The target was an extradiol dioxygenase from Gammaproteobacteria, a member of an enzyme family that uses oxygen to open aromatic rings.

Target sequence: MSDNHNENKATAIGINHIALEVDDIAEALAFYGAFLRFEVTHQDDDAAFVYLGDQFINFSRGRTQAPDARRHFGIAVDNKELVRHILERIGIELAESRFLNFLDPWGNRVEITTYTNIQFSKAESVLNGMGMGHLTKSDQALKELRDRGLAPEQTR

The site lay mostly on helices, which contributed target residues Ala26, Glu27, Leu29, Ala30, Phe31, Gly33, Ala34, Ile86, Arg89 and Ile90. Loops supplied Asp24, Arg37, Ile92 and Pro105. All structures and binding outcomes described here were predicted from models of the complex, and none was measured.

The starting design was an 82-residue helical minibinder: NWEDLSPDEKDTIRNILMYLVNKGNRIGKEKGLTVEQSVADMRPRIKKALADSGLSEADKERLLAKYLAKLRAKVEARLAAQ

Co-folded model of the target and the binder:
């Protein structure tokens, strides 16, 4: 029996993936691979699937749009300041801001957040499978999750 | 030094260097640079990226030469296709 069951419409469970348009698949993997560790499950000249645990990015060859203005997506990472350092080292233009937001070489706007400090939470089994079982949430993030009834339960 | 790096550490360095090679080719296309101009433009940037690596001077010199050769090849291929 589901507490959130509704026969009139589906329940959205989450965002499974995002698709990004790039000019060259190998170049995209080199760019993102300079500051992110991820699993590539498919790659050819036209596409790549890049897994962030149980979610993924689909890179498709062929940019059809102008550079993003305000539209963006966020990637949660274990170490946001390391990402910032690498982006500066390779010459990506960054605003002087606590927000880490940039355009990739193909005009996709990306924001980087720190897993510890946000309400986003991954299942323990997924974190363990990623080798990130040590990754924890700040007290404030846990409080915010608890206030919404979404905090993980400790069972051992 | 290079031999002592983990696979992850090597992969990170390769990705940074390939990003710079790809950037150099893109800059050369945008500015209409020759092969020699493209290589000269990117040499100091690739050197700087290697200086931050902690590798031996011999490994840095080897990698610099290798990735400048990759840039040259990429620019030559692009110009030949025009």
């Amino acid at each position: 029996m589901s507490d959130n069951h509704n026969e009139n419409k589906a329940t959205a469970i989450g965002i499974n993936h995002i698709a990004l348009e790039v000019d060259d698949i190998a170049e995209a993997l080199a760019f993102y691979g300079a500051f992110l560790r991820f699993e590539v499950t498919h790659q050819d000249d036209d596409a790549a699937f890049v897994y962030l645990g149980d979610q993924f990015i689909n890179f498709s060859r062929g940019r059809t749009q102008a550079p993003d203005a305000r539209r963006h997506f966020g990637i949660a990472v274990d170490n946001k300041e390391l990402v910032r350092h690498i982006l500066e080292r390779i010459g990506i233009e960054l605003a002087e801001s606590r927000f880490l937001n940039f355009l990739d070489p193909w005009g996709n706007r990306v924001e980087i957040t720190t897993y510890t400090n946000i309400q986003f939470s991954k299942a323990e089994s997924v974190l363990n499978g990623m080798g990130m079982g040590h990754l924890t949430k700040s007290d404030q993030a846990l409080k915010e999750l608890r206030d919404r009834g979404l905090a993980p339960e400790q069972t051992r | 030094n290079w031999e002592d790096l983990s696979p992850d550490e090597k992969d990170t360095i390769r990705n940074i260097l390939m990003y710079l090679v790809n950037k150099g080719n893109r800059i050369g296309k945008e500015k209409g640079l020759t092969v020699e101009q493209s290589v000269a433009d990117m040499r100091p940037r690739i050197k700087k990226a290697l200086a931050d690596s902690g590798l031996s001077e011999a490994d840095k010199e080897r990698l610099l030469a290798k990735y400048l050769a990759k840039l040259r090849a990429k620019v030559e291929a692009r110009l030949a296709a025009q």

Its first helix made most of the contacts. Binder Asn15 lay against target Ala30, Gly33 and Ala34 and hydrogen-bonded to the Gly33 backbone. Binder Ile16 met target Ala34 and Ile90, while binder Tyr19 met Phe31 and Ile90. Toward one end of the helix, Asp8 formed a salt bridge with target Arg37. Toward the other, Asn22 rested on target Glu27 and Arg26 paired with its charge. Farther along the binder, Ala49 and Asp52 touched target Arg89.

The first trial, K48L/K66E, gave a better predicted binder. Binder positions 48 and 66, in the second and third helices, had no lasting contact with the target before or after, so the contacts did not explain the gain. An effect on the binder's fold or overall charge was possible, and neither substitution could be credited alone. The variant became the current lead.

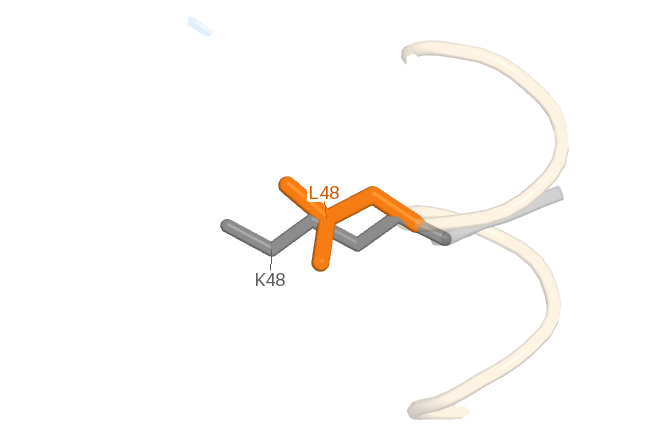
K48L, with no target residue near enough to draw; close-ups show old side chains in gray, new ones in orange and target residues in blue. Throughout, dashed lines are the polar contacts of just the one model drawn; the text goes by what most predictions agree on, which may be fewer bonds.

T12I/D52R was expected to reduce affinity sharply. Binder Thr12 had grazed target Ala34 and Ile86, and the loop residue Asp52 had leaned on target Arg89, but neither replacement held a contact. The binder shifted, picking up interactions with target Glu27 and Ile92 while losing the Asp8 salt bridge and Asn15's contacts with Ala30 and the Gly33 backbone. Repulsion between the new arginine and Arg89 may have contributed, although Ile12 was not tested separately.

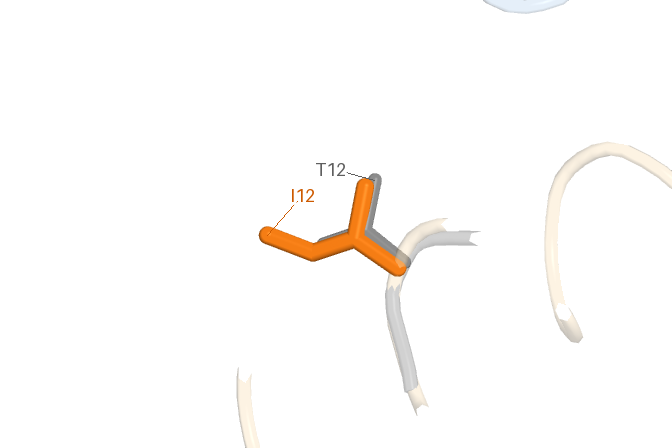
T12I, with the old binder laid onto the new pose and no target residue close enough to draw.

I16M/K23M was predicted to be neutral and was not carried forward. In the current lead, binder Ile16 nestled among target Ala34, Ile86 and Ile90. Methionine kept only Ile90, which binder Leu20 now reached as well. Position 23 stayed at the fringe, brushing Ile90. A flexible nonpolar side chain thus seemed tolerable at position 16.

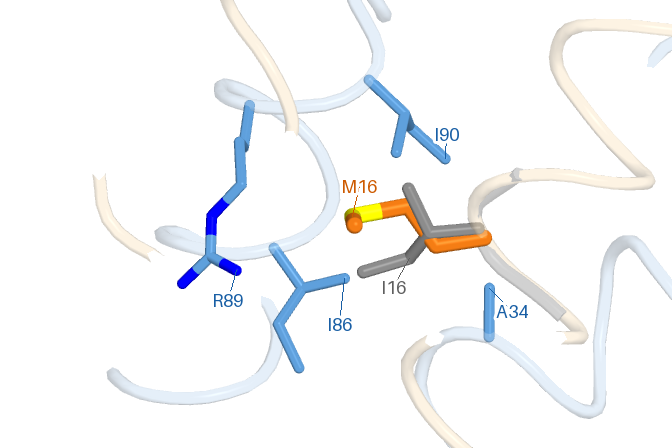
I16M beside target Ala34, Ile86, Arg89 and Ile90.

R26I produced a far poorer predicted binder. Binder Arg26 had reached from the first helix to form a salt bridge with target Glu27, whereas the shorter, uncharged isoleucine only skimmed that residue. Because this substitution came alone, it offered good evidence that the charge pair mattered.

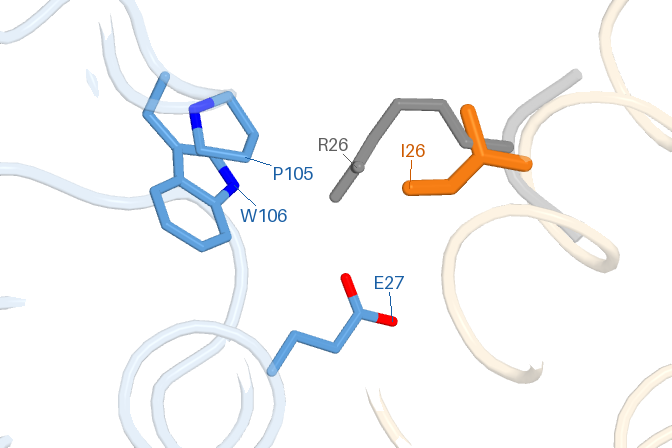
R26I with target Glu27, Pro105 and Trp106.

N22M/R26Y was also predicted to be strongly deleterious. Both original binder residues had engaged target Glu27, and without them the binder could not be placed reliably. Tyrosine cannot supply arginine's positive charge, so the result agreed with R26I, but the role of Met22 remained unknown.

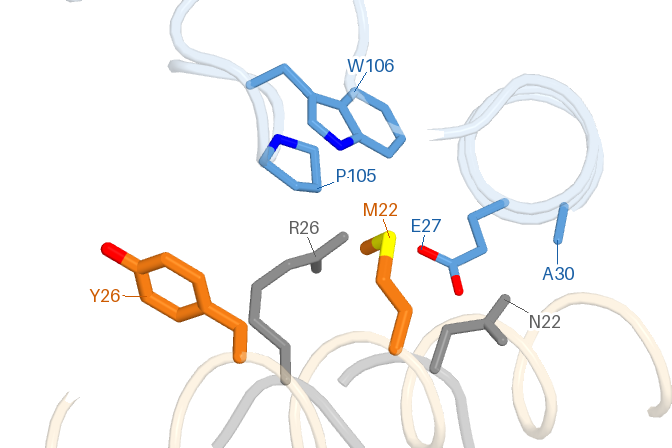
N22M/R26Y with target Glu27, Ala30, Pro105 and Trp106.

N22K was expected to reduce affinity. Binder Lys22 kept asparagine's contact with target Glu27 and added Ala26, yet formed no salt bridge. Binder Tyr19 gained contacts with target Glu27, Ala30 and Pro105, while Asp52 let go of Arg89. A broader footprint was therefore no guarantee of improvement. One possible cost was shielding lysine's charge from water without pairing it.

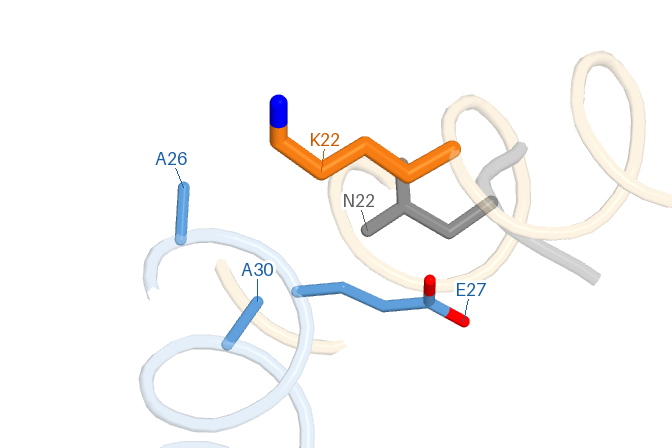
N22K near target Ala26, Glu27 and Ala30.

With Y19K/D52Y, the design became a much poorer predicted binder. Binder Tyr19 had covered target Phe31 and Ile90, and Asp52 had touched Arg89, but the variant had no trustworthy placement. A charged lysine would be a poor match for that nonpolar patch, though the accompanying loop substitution prevented a clean assignment.

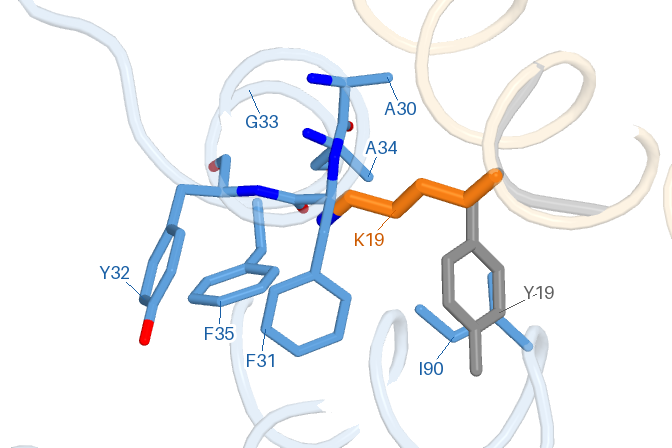
Y19K laid onto the earlier design's pose, with target residues including Ala30, Phe31, Ala34 and Ile90.

Y19L alone was predicted to be highly deleterious. The binder's position on the target again became uncertain, even though leucine is hydrophobic and favors helices. Nonpolar character was evidently not enough. Target Phe31 and Ile90 probably needed the reach and broad, flat face of the tyrosine ring.

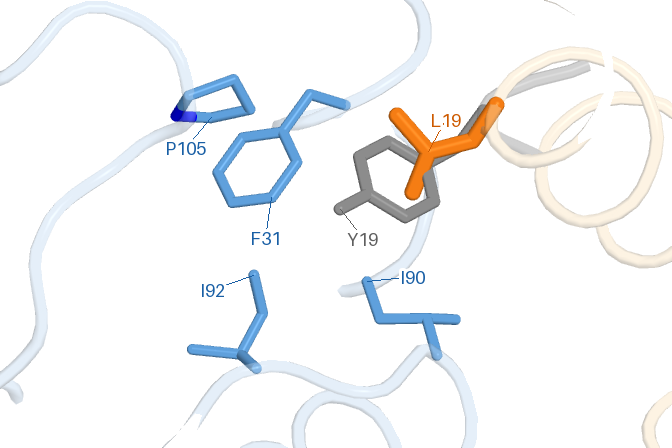
Y19L with target Phe31, Ile90, Ile92 and Pro105.

I46F was expected to leave affinity essentially unchanged. Neither side chain at this position in the binder's second helix engaged the target steadily. A hydrogen bond appeared between binder Asp52 and target His85 without any evident benefit, and the current lead was retained.

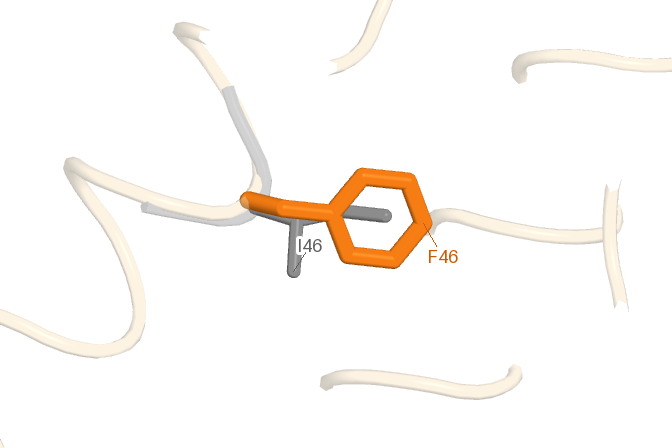
I46F, with no target residue within drawing range.

I16R/M18Q yielded a far poorer predicted binder. Binder Arg16 still met target Ile90 and hydrogen-bonded to the Arg89 backbone, but it gave up Ala34 and Ile86. Position 18 traded a glancing contact with target Ala30 for one with Glu27. The binder moved, bringing Thr12 to target Arg89 and Tyr19 to Ile92 and Pro105, while the Asp8 salt bridge and part of Asn15's hold disappeared. Placing a charge in the nonpolar seat of Ile16 was a plausible cause, though it was not isolated.

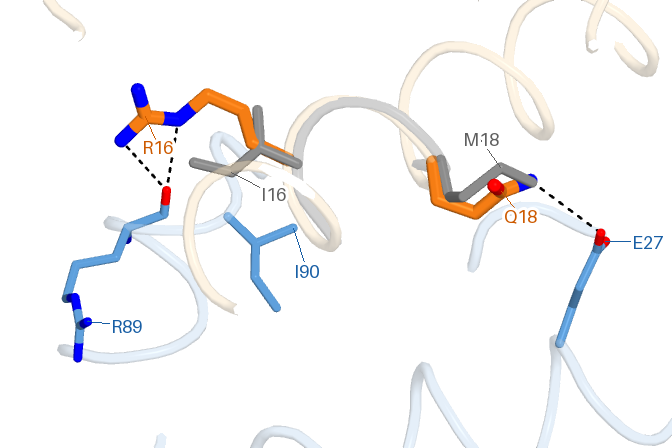
I16R/M18Q with target Glu27, Arg89 and Ile90, the old binder laid onto the new pose.

I16W/K23L was expected to reduce affinity greatly. Binder Trp16 kept all of isoleucine's partners, added target Arg89 and hydrogen-bonded to the Ala34 backbone. Leu23 lost lysine's faint contact with target Ile90 and Gly91. The contacts gave no clear reason for so large a decline. Tryptophan may have been too bulky to sit comfortably, but Leu23 could have shared the blame.

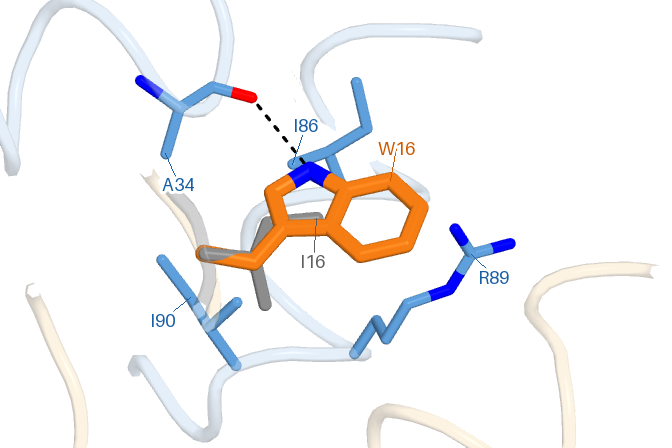
I16W among target Ala34, Ile86, Arg89 and Ile90.

D8H/N22K was predicted to be severely deleterious. It removed the binder's acidic partner for target Arg37 and put lysine beside Glu27, and no dependable binding arrangement emerged. Since N22K alone had been less damaging, His8 appeared to add to the harm, at least in this combination.

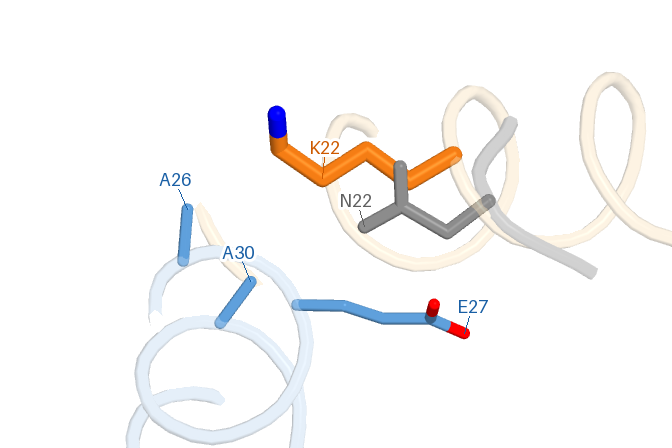
N22K, from the D8H/N22K variant, with target Ala26, Glu27 and Ala30.

N22F was expected to enhance affinity. Where binder Asn22 had touched only target Glu27, phenylalanine spread over Ala26, Glu27 and Ala30. Small alanine side chains leave a shallow surface that a flat ring can cover well. Binder Tyr19 also extended to target Glu27, Ala30 and Pro105, but it had done so with N22K too, which suggested that the benefit came from the uncharged ring itself. This variant, carrying K48L/K66E/N22F, became the current lead.

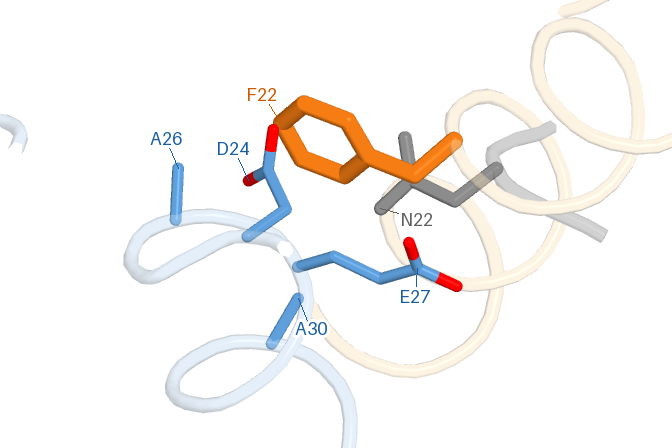
N22F with target Asp24, Ala26, Glu27 and Ala30.

D8G was predicted to be neutral and was not kept. Glycine erased the binder's salt bridge with target Arg37, and the hydrogen bond from binder Asn15 to the Gly33 backbone went too. Both were apparently dispensable in this lead, perhaps because polar pairs near the edge of an interface compete with water. Loss of that bridge was therefore a doubtful sole explanation for earlier declines.

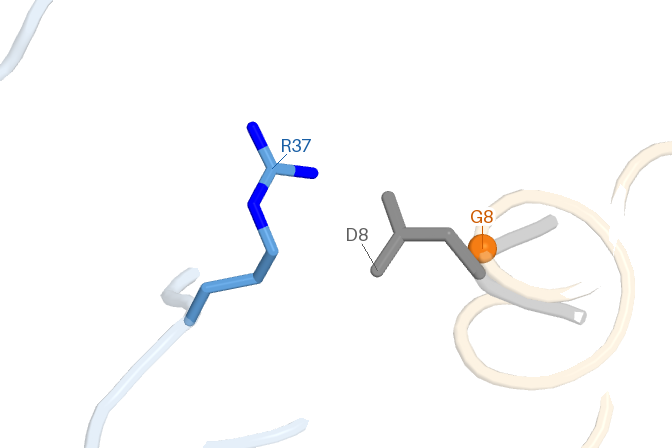
D8G opposite target Arg37.

K23E made for a poorer predicted binder. Binder Lys23 had lightly touched target Glu27 and Ile90, and glutamate kept only the Ile90 contact. A new hydrogen bond from binder Arg45 to the Ile90 backbone did not compensate. As methionine had been tolerated here in an earlier pair, repulsion from target Glu27 seemed likelier than a strict need for lysine.

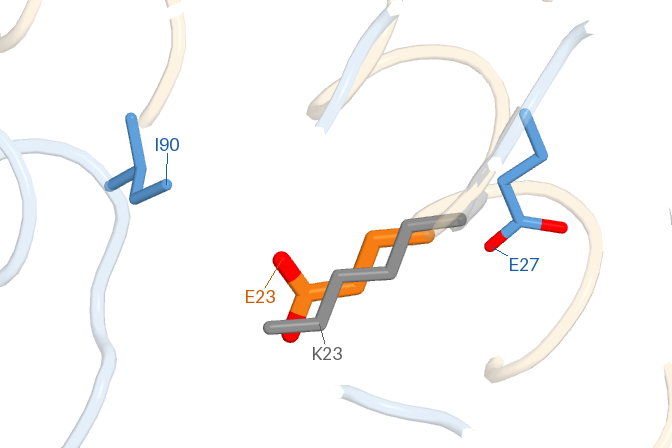
K23E with target Glu27 and Ile90.

A49Y was expected to cause a large drop in affinity. Binder Ala49, in the second helix, had hydrogen-bonded to target Arg89 through its backbone. Tyrosine preserved that bond and added side-chain contact with Arg89, so no lost interaction accounted for the result. The close approach of the backbone may have left little room for a large side chain.

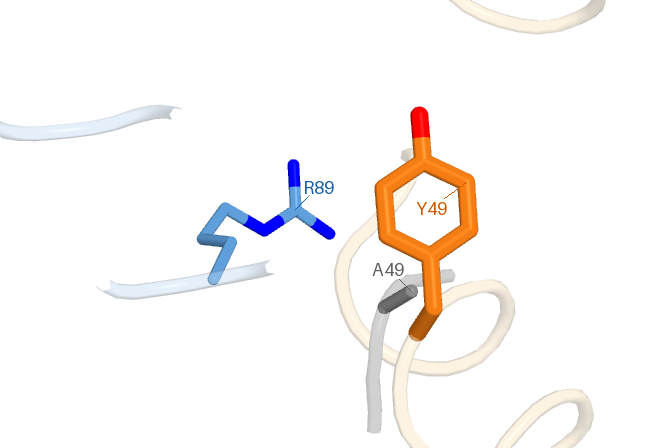
A49Y next to target Arg89.

For L33M/S53A, the predicted effect was neutral. Both positions lay in binder loops. Residue 33 stayed clear of the target, and alanine removed only Ser53's fleeting touch on target Arg89. With so little changed at the interface, the current lead stood.

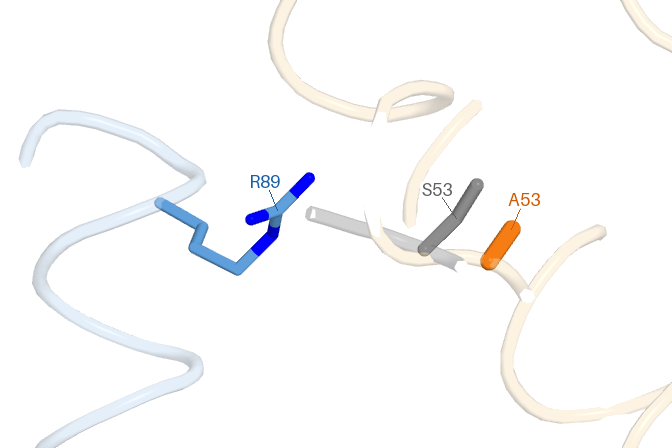
S53A in the vicinity of target Arg89.

D8Y/A49E gave a much poorer predicted binder. Binder Tyr8 rested against target Arg37 in place of the salt bridge, while Glu49 replaced alanine's backbone hydrogen bond with a salt bridge to target Arg89. Binder Met18 also gained contact with target Ala30. The new charge pair looked attractive, but the decline echoed A49Y and fitted a preference for a small residue at position 49. Tyr8 could also have contributed.

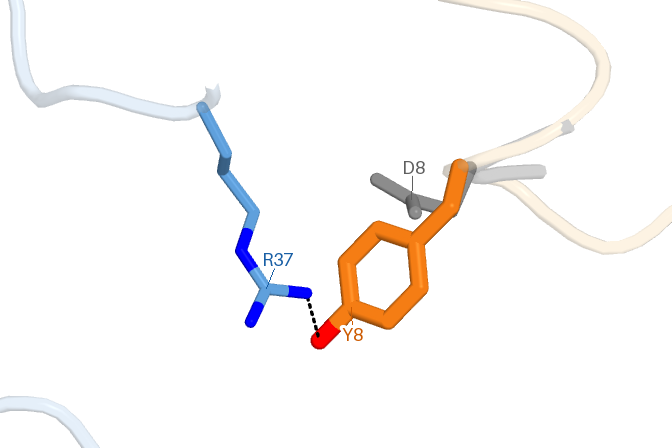
D8Y alongside target Arg37.

The best design overall combined K48L/K66E/N22F. It was a far better predicted binder than the starting design, and its interface was modeled with confidence.

Final sequence: NWEDLSPDEKDTIRNILMYLVFKGNRIGKEKGLTVEQSVADMRPRIKLALADSGLSEADKERLLAEYLAKLRAKVEARLAAQ

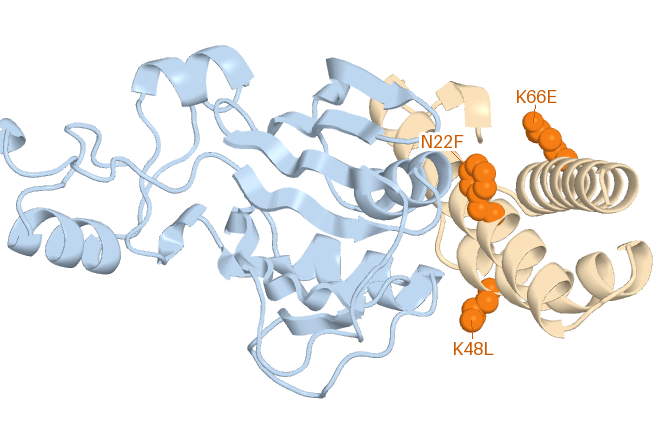
The whole final complex, with the target in pale blue, the binder in pale orange and side chains that differ from the start as orange spheres.

Taken together, the predictions favored a binder whose first helix carried the interface. They favored tyrosine at position 19 against target Phe31 and Ile90, phenylalanine at 22 over Ala26, Glu27 and Ala30, and arginine at 26 paired with Glu27. Position 16 appeared best served by a medium-sized nonpolar side chain facing target Ala34, Ile86 and Ile90. Binder Asn15 lay across target Ala30, Gly33 and Ala34, although it was never varied, and a small alanine suited position 49 beside target Arg89. Binder Leu48 and Glu66 helped as a pair for reasons unknown, while the Asp8 salt bridge seemed optional.

The predictions argued against removing the ring at binder position 19 or the charge at 26, and against lysine at 22, glutamate at 23 or a larger residue at 49. Less certainly, because they came with other substitutions, they disfavored arginine or tryptophan at 16 and arginine at 52. Added contacts alone were a poor guide, and the modeled site seemed to reward side chains whose size, shape and charge matched the surface beneath them.